The target is the HTH lysR-type domain-containing protein from Pararhodobacter oceanensis, and the binder is a nanobody; both chains are numbered sequentially as shown.

Target sequence: MNDAQRDYDIARLRTFVAIVKTGDLQAAAEQLKTSHAQVSVRLRSLEDHWGVELFKRTPSGMILTAAGAALLPKARAILAESNPNPIRKRHDPGG
Starting binder sequence: QVQLQESGGGLVQAGGSLRVSCAASGRTSSIAATAWFRQAPGKEREFLAAMYRSGVTEYGDSVRGRFTISRDYAKNSVDLQLDGLRPEDTAVYYCAALRPDRFGLKPEDFAYWGQGTQVTVSS

A model of the two together, with the target as the first chain:
């Protein structure tokens, strides 16, 4: 996996965990400093990658599915290893 | 600014139950998750359970099925129900608040800690 693909995979996992933490797509977008649309795209992309729904949307909020619950500890472990300096910004053209 | 205070510890017979509570005060809107740990003499702090702001929960492997984390809205607390207690569950039980920018559930990922509540299980 090259660095660009790894960065995209990390962004999708960060999006997943942010939704778990906040319970809401808009709040996750604010935490990630991105748009609601981008959060929705990343979540859909991740669900397509795993072939399962990770959340169910209900009138009362986002509910984690069994597949989502199984992913959560893995996502946290991956993100803990790959976020040694969360403040440092990237200046790549694609970023 | 976040202060955490545990309560509900005590002495209980093996097979018994206790409920420990974690009250938070201060800038609680910054808490991404509240977790319970325990520390027995001579051992490292062990993760037991976490409750995320969203209501999602996670459990440590050693306590799955015996301990239940929940939010008590009347008391504004995050509680841990300890069932089927054994003498090896004897420890100081701590609540802790997760740093917003952390993704792990190791002790170093938590910014604020309570002073702990002693749980002692006699045989």

Every structure and every binding outcome in these notes is computed by a model; none has been measured at the bench.

The first design carries the substitution Y52S. Predicted affinity class for Y52S: compromised, and by a wide margin. In the starting design, Y52 sits in CDR2 and lies against the target's V20 and K21. With S52 the model finds no dependable placement for the binder. A likely reason is size: serine is too small to replace the contact surface of a tyrosine ring. The starting design remains the incumbent.

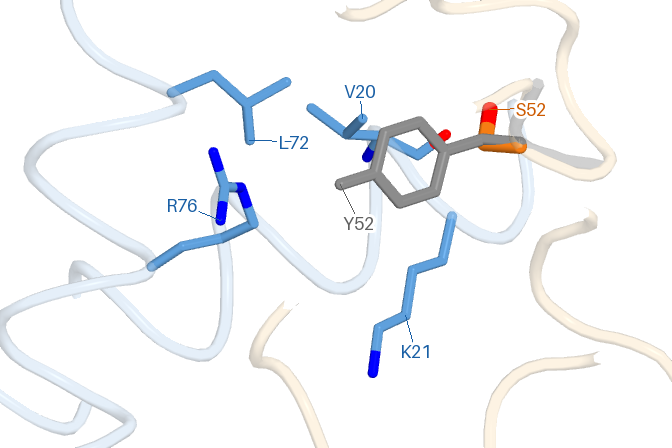
Close-up of Y52S laid onto the earlier design's pose, with the old side chain in gray, the new one in orange and the target's V20, K21, L72 and R76 in blue. Here and below, any dashes link polar atoms that lie close in one sampled model; the text counts only contacts that most of the models share.

Next comes F103Y, in CDR3. Assuming the binder acquires F103Y, the complex with the target is predicted to be more stable. F103 rests on the target's R14, V17 and L79, and Y103 rests on the same three residues. The substitution keeps the aromatic ring and adds a hydroxyl, but the contacts show no new partner for it, so they do not explain the gain. F103Y is carried forward as the new incumbent.

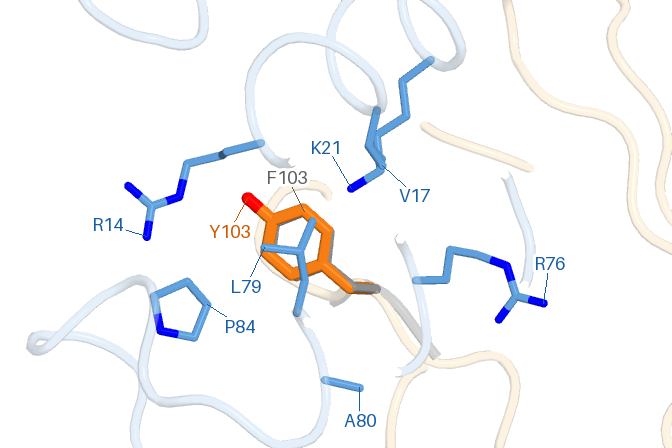
Close-up of F103Y, with the target's R14, V17, K21, R76, L79, A80 and P84.

The same position is changed again, now with Y103Q. Mutation: Y103Q | predicted binding call: far weaker than the incumbent. Y103 covers the target's R14, V17 and L79; for Q103 the model no longer settles on a binding pose. Glutamine is polar and has no ring, which probably makes it a poor partner for V17 and L79. The incumbent keeps Y103.

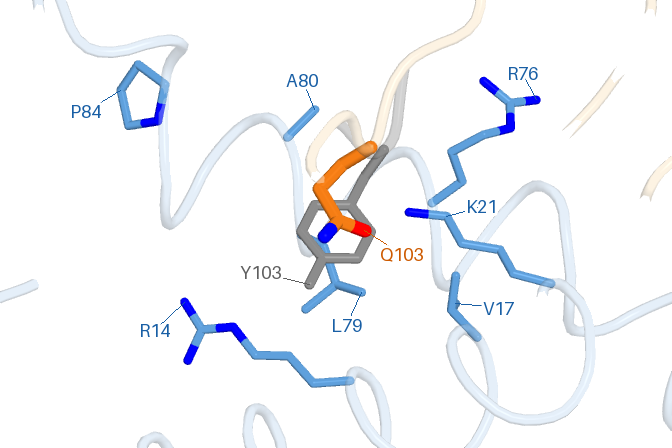
Close-up of Y103Q, with the target's R14, V17, K21, R76, L79, A80 and P84.

Two residues along CDR3, the substitution is L105N. What L105N does, basically, is reduce predicted binding, and heavily. L105 packs against the target's R76, its only listed contact. With N105 the predicted pose is lost. Asparagine is smaller and more polar than leucine, so it probably gives the long R76 side chain less to lie against. The incumbent stays as it was.

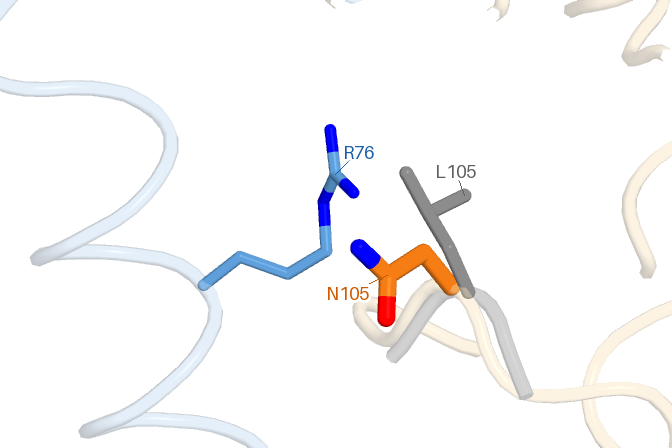
Close-up of L105N, with the target's R76.

Now three substitutions arrive together: Y52E, R53M and D101E. Predicted affinity class for the trio: severely compromised. In the incumbent, Y52 packs on the target's V20 and K21 and hydrogen-bonds to R76, R53 only grazes K21, and D101 has no steady partner. The new design has no trustworthy pose. Losing the Y52 ring is a reasonable suspect, since Y52S alone also fares far worse, but this design cannot separate the three. The incumbent is retained.

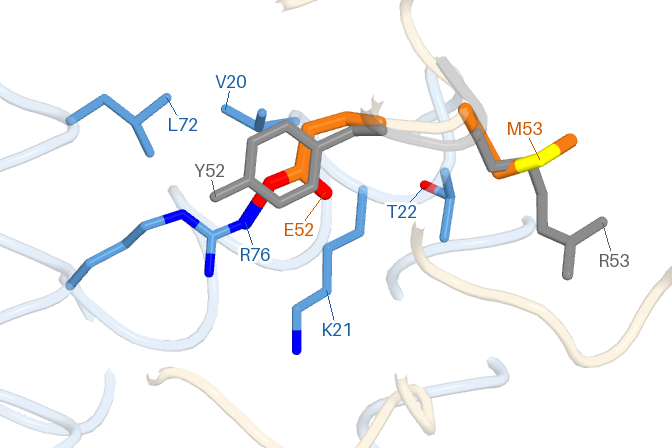
Close-up of Y52E and R53M, with the target's V20, K21, T22, L72 and R76.

Position 105 returns with L105F. Assuming the binder acquires L105F, the complex is predicted to be more stable. F105 still packs on the target's R76, as L105 does. Nearby, Y103 gains a hydrogen bond from its backbone to R76 and gives up its packing on R14. An aromatic ring can stack well against a positively charged arginine, which may account for the gain. L105F joins F103Y in the new incumbent.

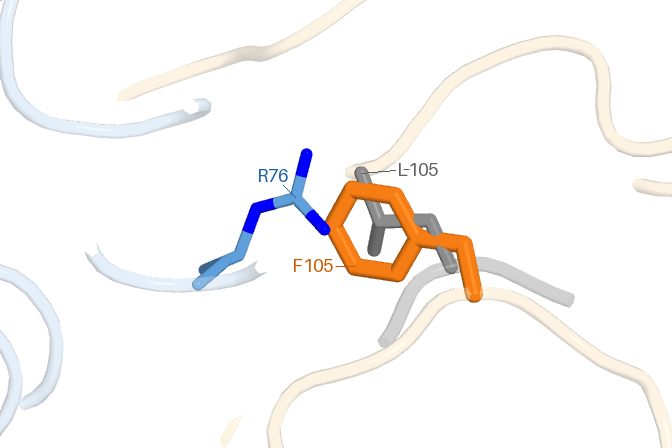
Close-up of L105F, with the target's R76.

The next design combines E58W, R99E and R102V. Mutation: E58W, R99E, R102V | predicted binding call: far weaker than the incumbent. Before the change, E58 in CDR2 packs on the target's L72 and R76 and forms a salt bridge with R76. R99 has only a marginal contact with K21, while R102 hydrogen-bonds to K21 through its backbone and packs on P86. Afterwards no pose can be relied on. Tryptophan cannot keep the salt bridge, a plausible cost, though the blame cannot be assigned among three changes. The incumbent holds.

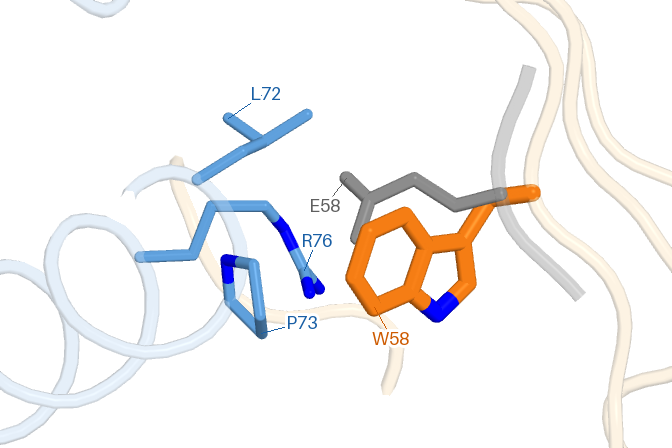
Close-up of E58W, with the target's L72, P73 and R76.

R102Y is then tried alone. What R102Y does, basically, is leave predicted binding about as it was. The backbone hydrogen bond to the target's K21 survives, and Y102 packs on N85 as well as P86. Against that, Y103 loses its backbone hydrogen bond to R76. The gain and the loss may roughly cancel. The positive charge of R102 seems dispensable here. With no improvement, the incumbent keeps R102.

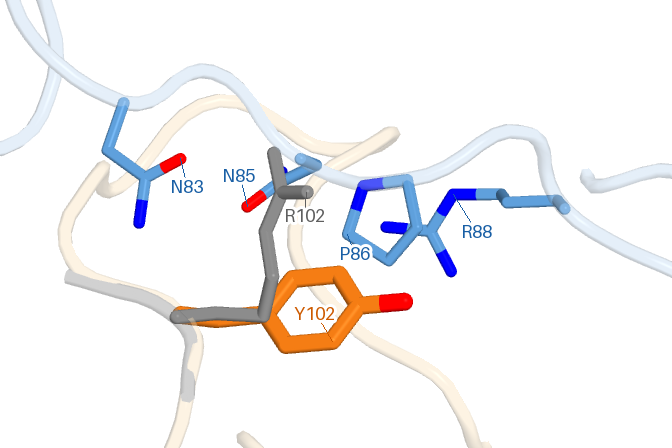
Close-up of R102Y, with the target's N83, N85, P86 and R88.

R102Y comes back in company, alongside A32Y and A33V in CDR1. Predicted affinity class for the combination: improved. A32 touches the target's K21, whereas Y32 packs on K21 and T22; A33 has no steady contact, whereas V33 packs on K21. Y102 keeps its backbone bond to K21 and now packs on N83 and P84. Y52 adds packing on L72, while P100 loses its backbone hydrogen bond to K21. R102Y alone changes little, so the larger CDR1 side chains probably contribute, either by themselves or jointly with Y102. All three substitutions enter the new incumbent.

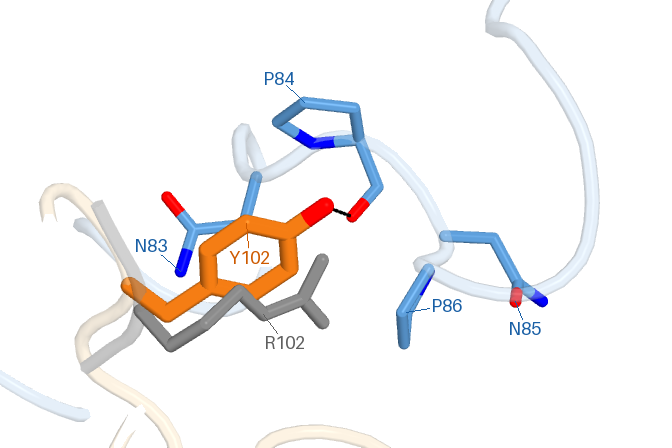
Close-up of R102Y, with the target's N83, P84, N85 and P86.

Y103N tests the CDR3 tyrosine once more. Assuming the binder acquires Y103N, the complex is predicted to be less stable. In the incumbent, Y103 packs on the target's V17, R76 and L79, with a backbone hydrogen bond to R76. N103 hydrogen-bonds to K21 and still packs on R76 and L79, but it loses V17 and the backbone bond. The new polar contact apparently does not repay the lost ring. The incumbent is unchanged.

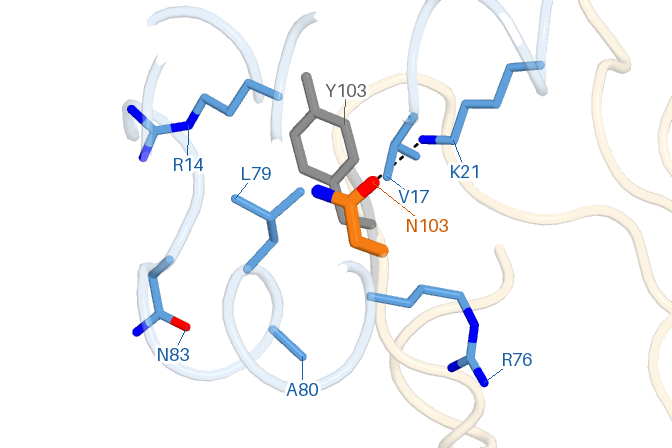
Close-up of Y103N, with the target's R14, V17, K21, R76, L79, A80 and N83.

Attention moves to CDR2 with S54V. Mutation: S54V | predicted binding call: weakened relative to the incumbent. The S54 side chain hydrogen-bonds to the backbone of the target's V20, and its own backbone pairs with that of K21. V54 has neither bond and makes only faint contact with V20, K21, T22 and G23. Elsewhere, E58 gains packing on P73 and Y103 a hydrogen bond to R14, evidently not enough to compensate. Valine's side chain cannot hydrogen-bond, which fits the drop. S54 stays.

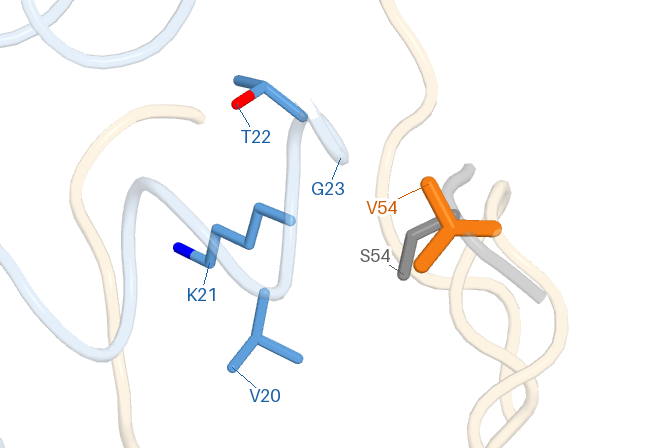
Close-up of S54V, with the target's V20, K21, T22 and G23.

The larger S54I follows. What S54I does, basically, is reduce predicted binding. I54 does pack on the target's V20, but both S54 hydrogen bonds disappear and neighboring V56 loses its own packing on V20. As with valine, the side chain has no group that can hydrogen-bond, and added greasy bulk does not appear to make up for it. The incumbent keeps S54.

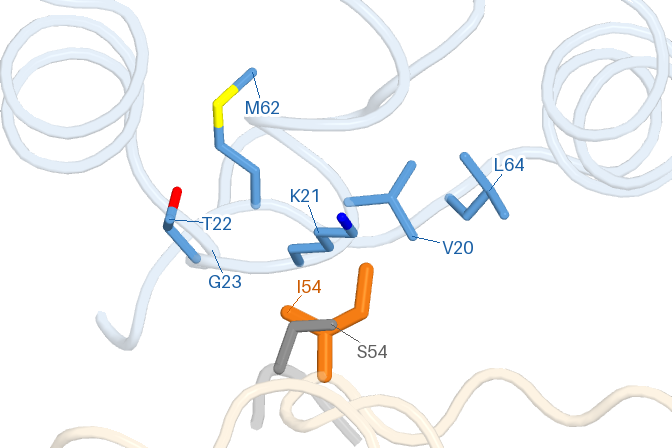
Close-up of S54I, with the target's V20, K21, T22, G23, M62 and L64.

E58M changes the CDR2 glutamate by itself. Predicted affinity class for E58M: compromised, and by a large step. E58 packs on the target's L72 and forms a salt bridge with R76. M58 packs on L72, P73 and R76, so it touches more residues, yet the salt bridge is gone. Methionine is uncharged, and the loss of a negative charge facing arginine is the likeliest reason. The incumbent retains E58.

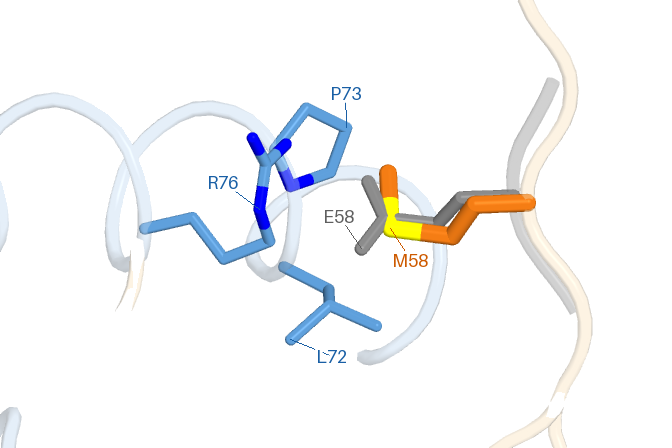
Close-up of E58M, with the target's L72, P73 and R76.

Three more substitutions come as a set: R53E, V56E and E108H. Assuming the binder acquires all three, the complex is predicted to be far less stable. In the incumbent, V56 packs on the target's V20 and L64, R53 makes a weak contact with K21, and E108 has no steady one. The model offers no credible pose for the new design. Putting a charged glutamate against V20 and L64 is a plausible cause, but it is not isolated here. The incumbent stands.

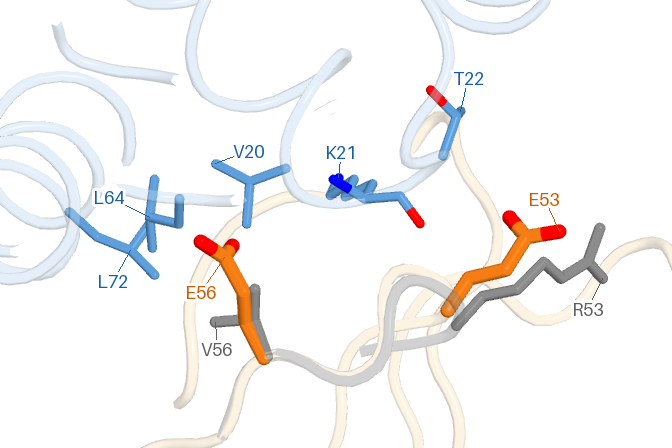
Close-up of V56E and R53E laid onto the earlier design's pose, with the target's V20, K21, T22, L64 and L72.

Another set joins Y52Q, Y103D and G104I. Mutation: Y52Q, Y103D, G104I | predicted binding call: far weaker than the incumbent. Y52 packs on the target's V20, K21 and L72; Y103 packs on V17, R76 and L79 and has its backbone bond to R76; G104 lies lightly against R76 and A80. None of this is retained in a reliable pose. Two aromatic rings vanish at once, a likely handicap, though the share of each change is unknown. The incumbent is kept.

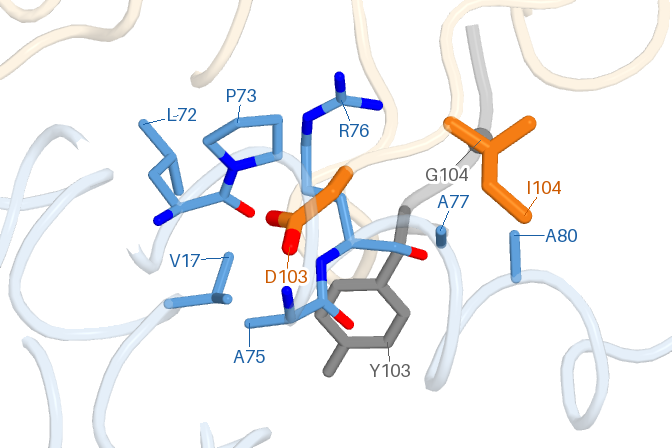
Close-up of Y103D and G104I laid onto the earlier design's pose, with the target's V17, L72, P73, A75, R76, A77 and A80.

E58F puts an aromatic ring at the glutamate position. What E58F does, basically, is reduce predicted binding, again by a large amount. E58 has its packing on the target's L72 and its salt bridge with R76; F58 leaves the model without a firm pose. Phenylalanine, like methionine, carries no charge to pair with R76, and that is the simplest explanation. E58 remains in the incumbent.

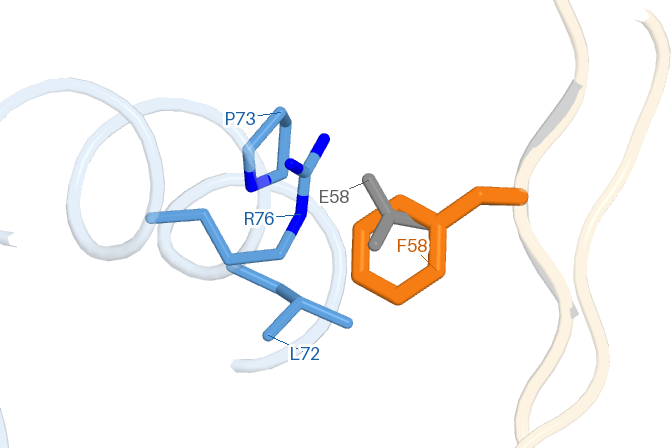
Close-up of E58F laid onto the earlier design's pose, with the target's L72, P73 and R76.

Y32F trims one hydroxyl from CDR1. Predicted affinity class for Y32F: essentially unaltered. Y32 and F32 both pack on the target's K21 and T22. The ring is kept and the hydroxyl has no listed hydrogen bond, so its removal plausibly costs little. The incumbent keeps Y32.

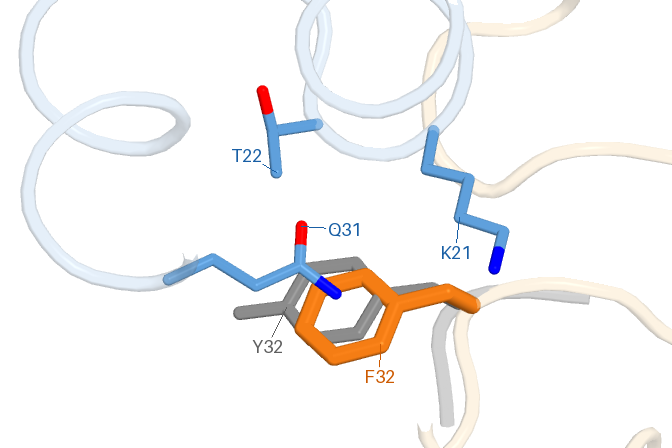
Close-up of Y32F, with the target's K21, T22 and Q31.

Last is R53L, in CDR2. Assuming the binder acquires R53L, the complex is predicted to be about as stable as before. R53 and L53 alike only brush the target's K21. A side chain with so little contact probably has little to lose, even when its charge goes. The incumbent carries through with R53.

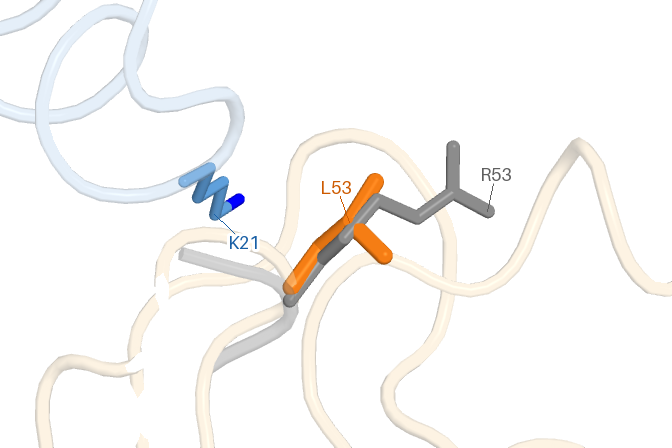
Close-up of R53L, with the target's K21.

The overall best is therefore the design with A32Y, A33V, R102Y, F103Y and L105F, predicted to bind far better than the starting design.

Final binder sequence: QVQLQESGGGLVQAGGSLRVSCAASGRTSSIYVTAWFRQAPGKEREFLAAMYRSGVTEYGDSVRGRFTISRDYAKNSVDLQLDGLRPEDTAVYYCAALRPDYYGFKPEDFAYWGQGTQVTVSS

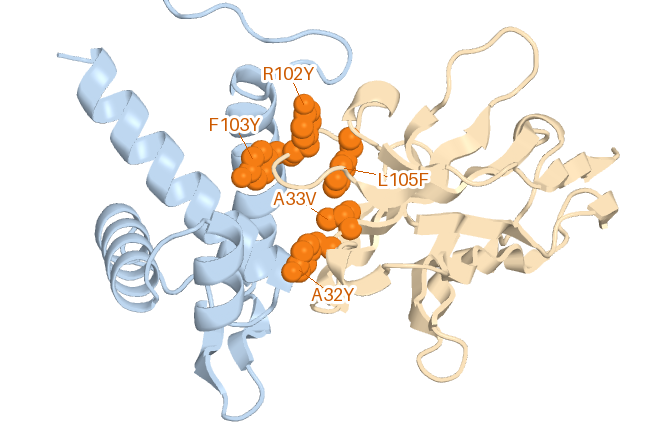
The whole final complex, with the target in pale blue, the binder in pale orange and the side chains that differ from the start as orange spheres.

What does this target want from a binder? The predictions favor a negative charge at position 58, facing the target's R76: methionine and phenylalanine each fail badly there, even though methionine packs well. They favor a small side chain that can hydrogen-bond at 54, where valine and isoleucine both lose the links to V20 and K21.

Aromatic rings suit three further positions. At 103, tyrosine is preferred to phenylalanine, and glutamine and asparagine both do worse. At 105, phenylalanine over R76 beats leucine, and asparagine fares far worse. At 52, tyrosine over V20 and K21 is much better than serine; glutamate and glutamine appear only in failing combinations, so their own effects stay uncertain.

Valine at 56 fits against V20 and L64, and a charge there looks risky, though that too is seen only in a combination. Around K21, larger side chains at 32 and 33 probably help, with tyrosine and phenylalanine equivalent at 32. Positions 53 and 102 are more forgiving: R53L and R102Y alone each change little. The main thing to avoid is trading the charge at 58, the hydrogen bonds at 54 or the rings at 52, 103 and 105 for side chains that merely fill space or add polarity.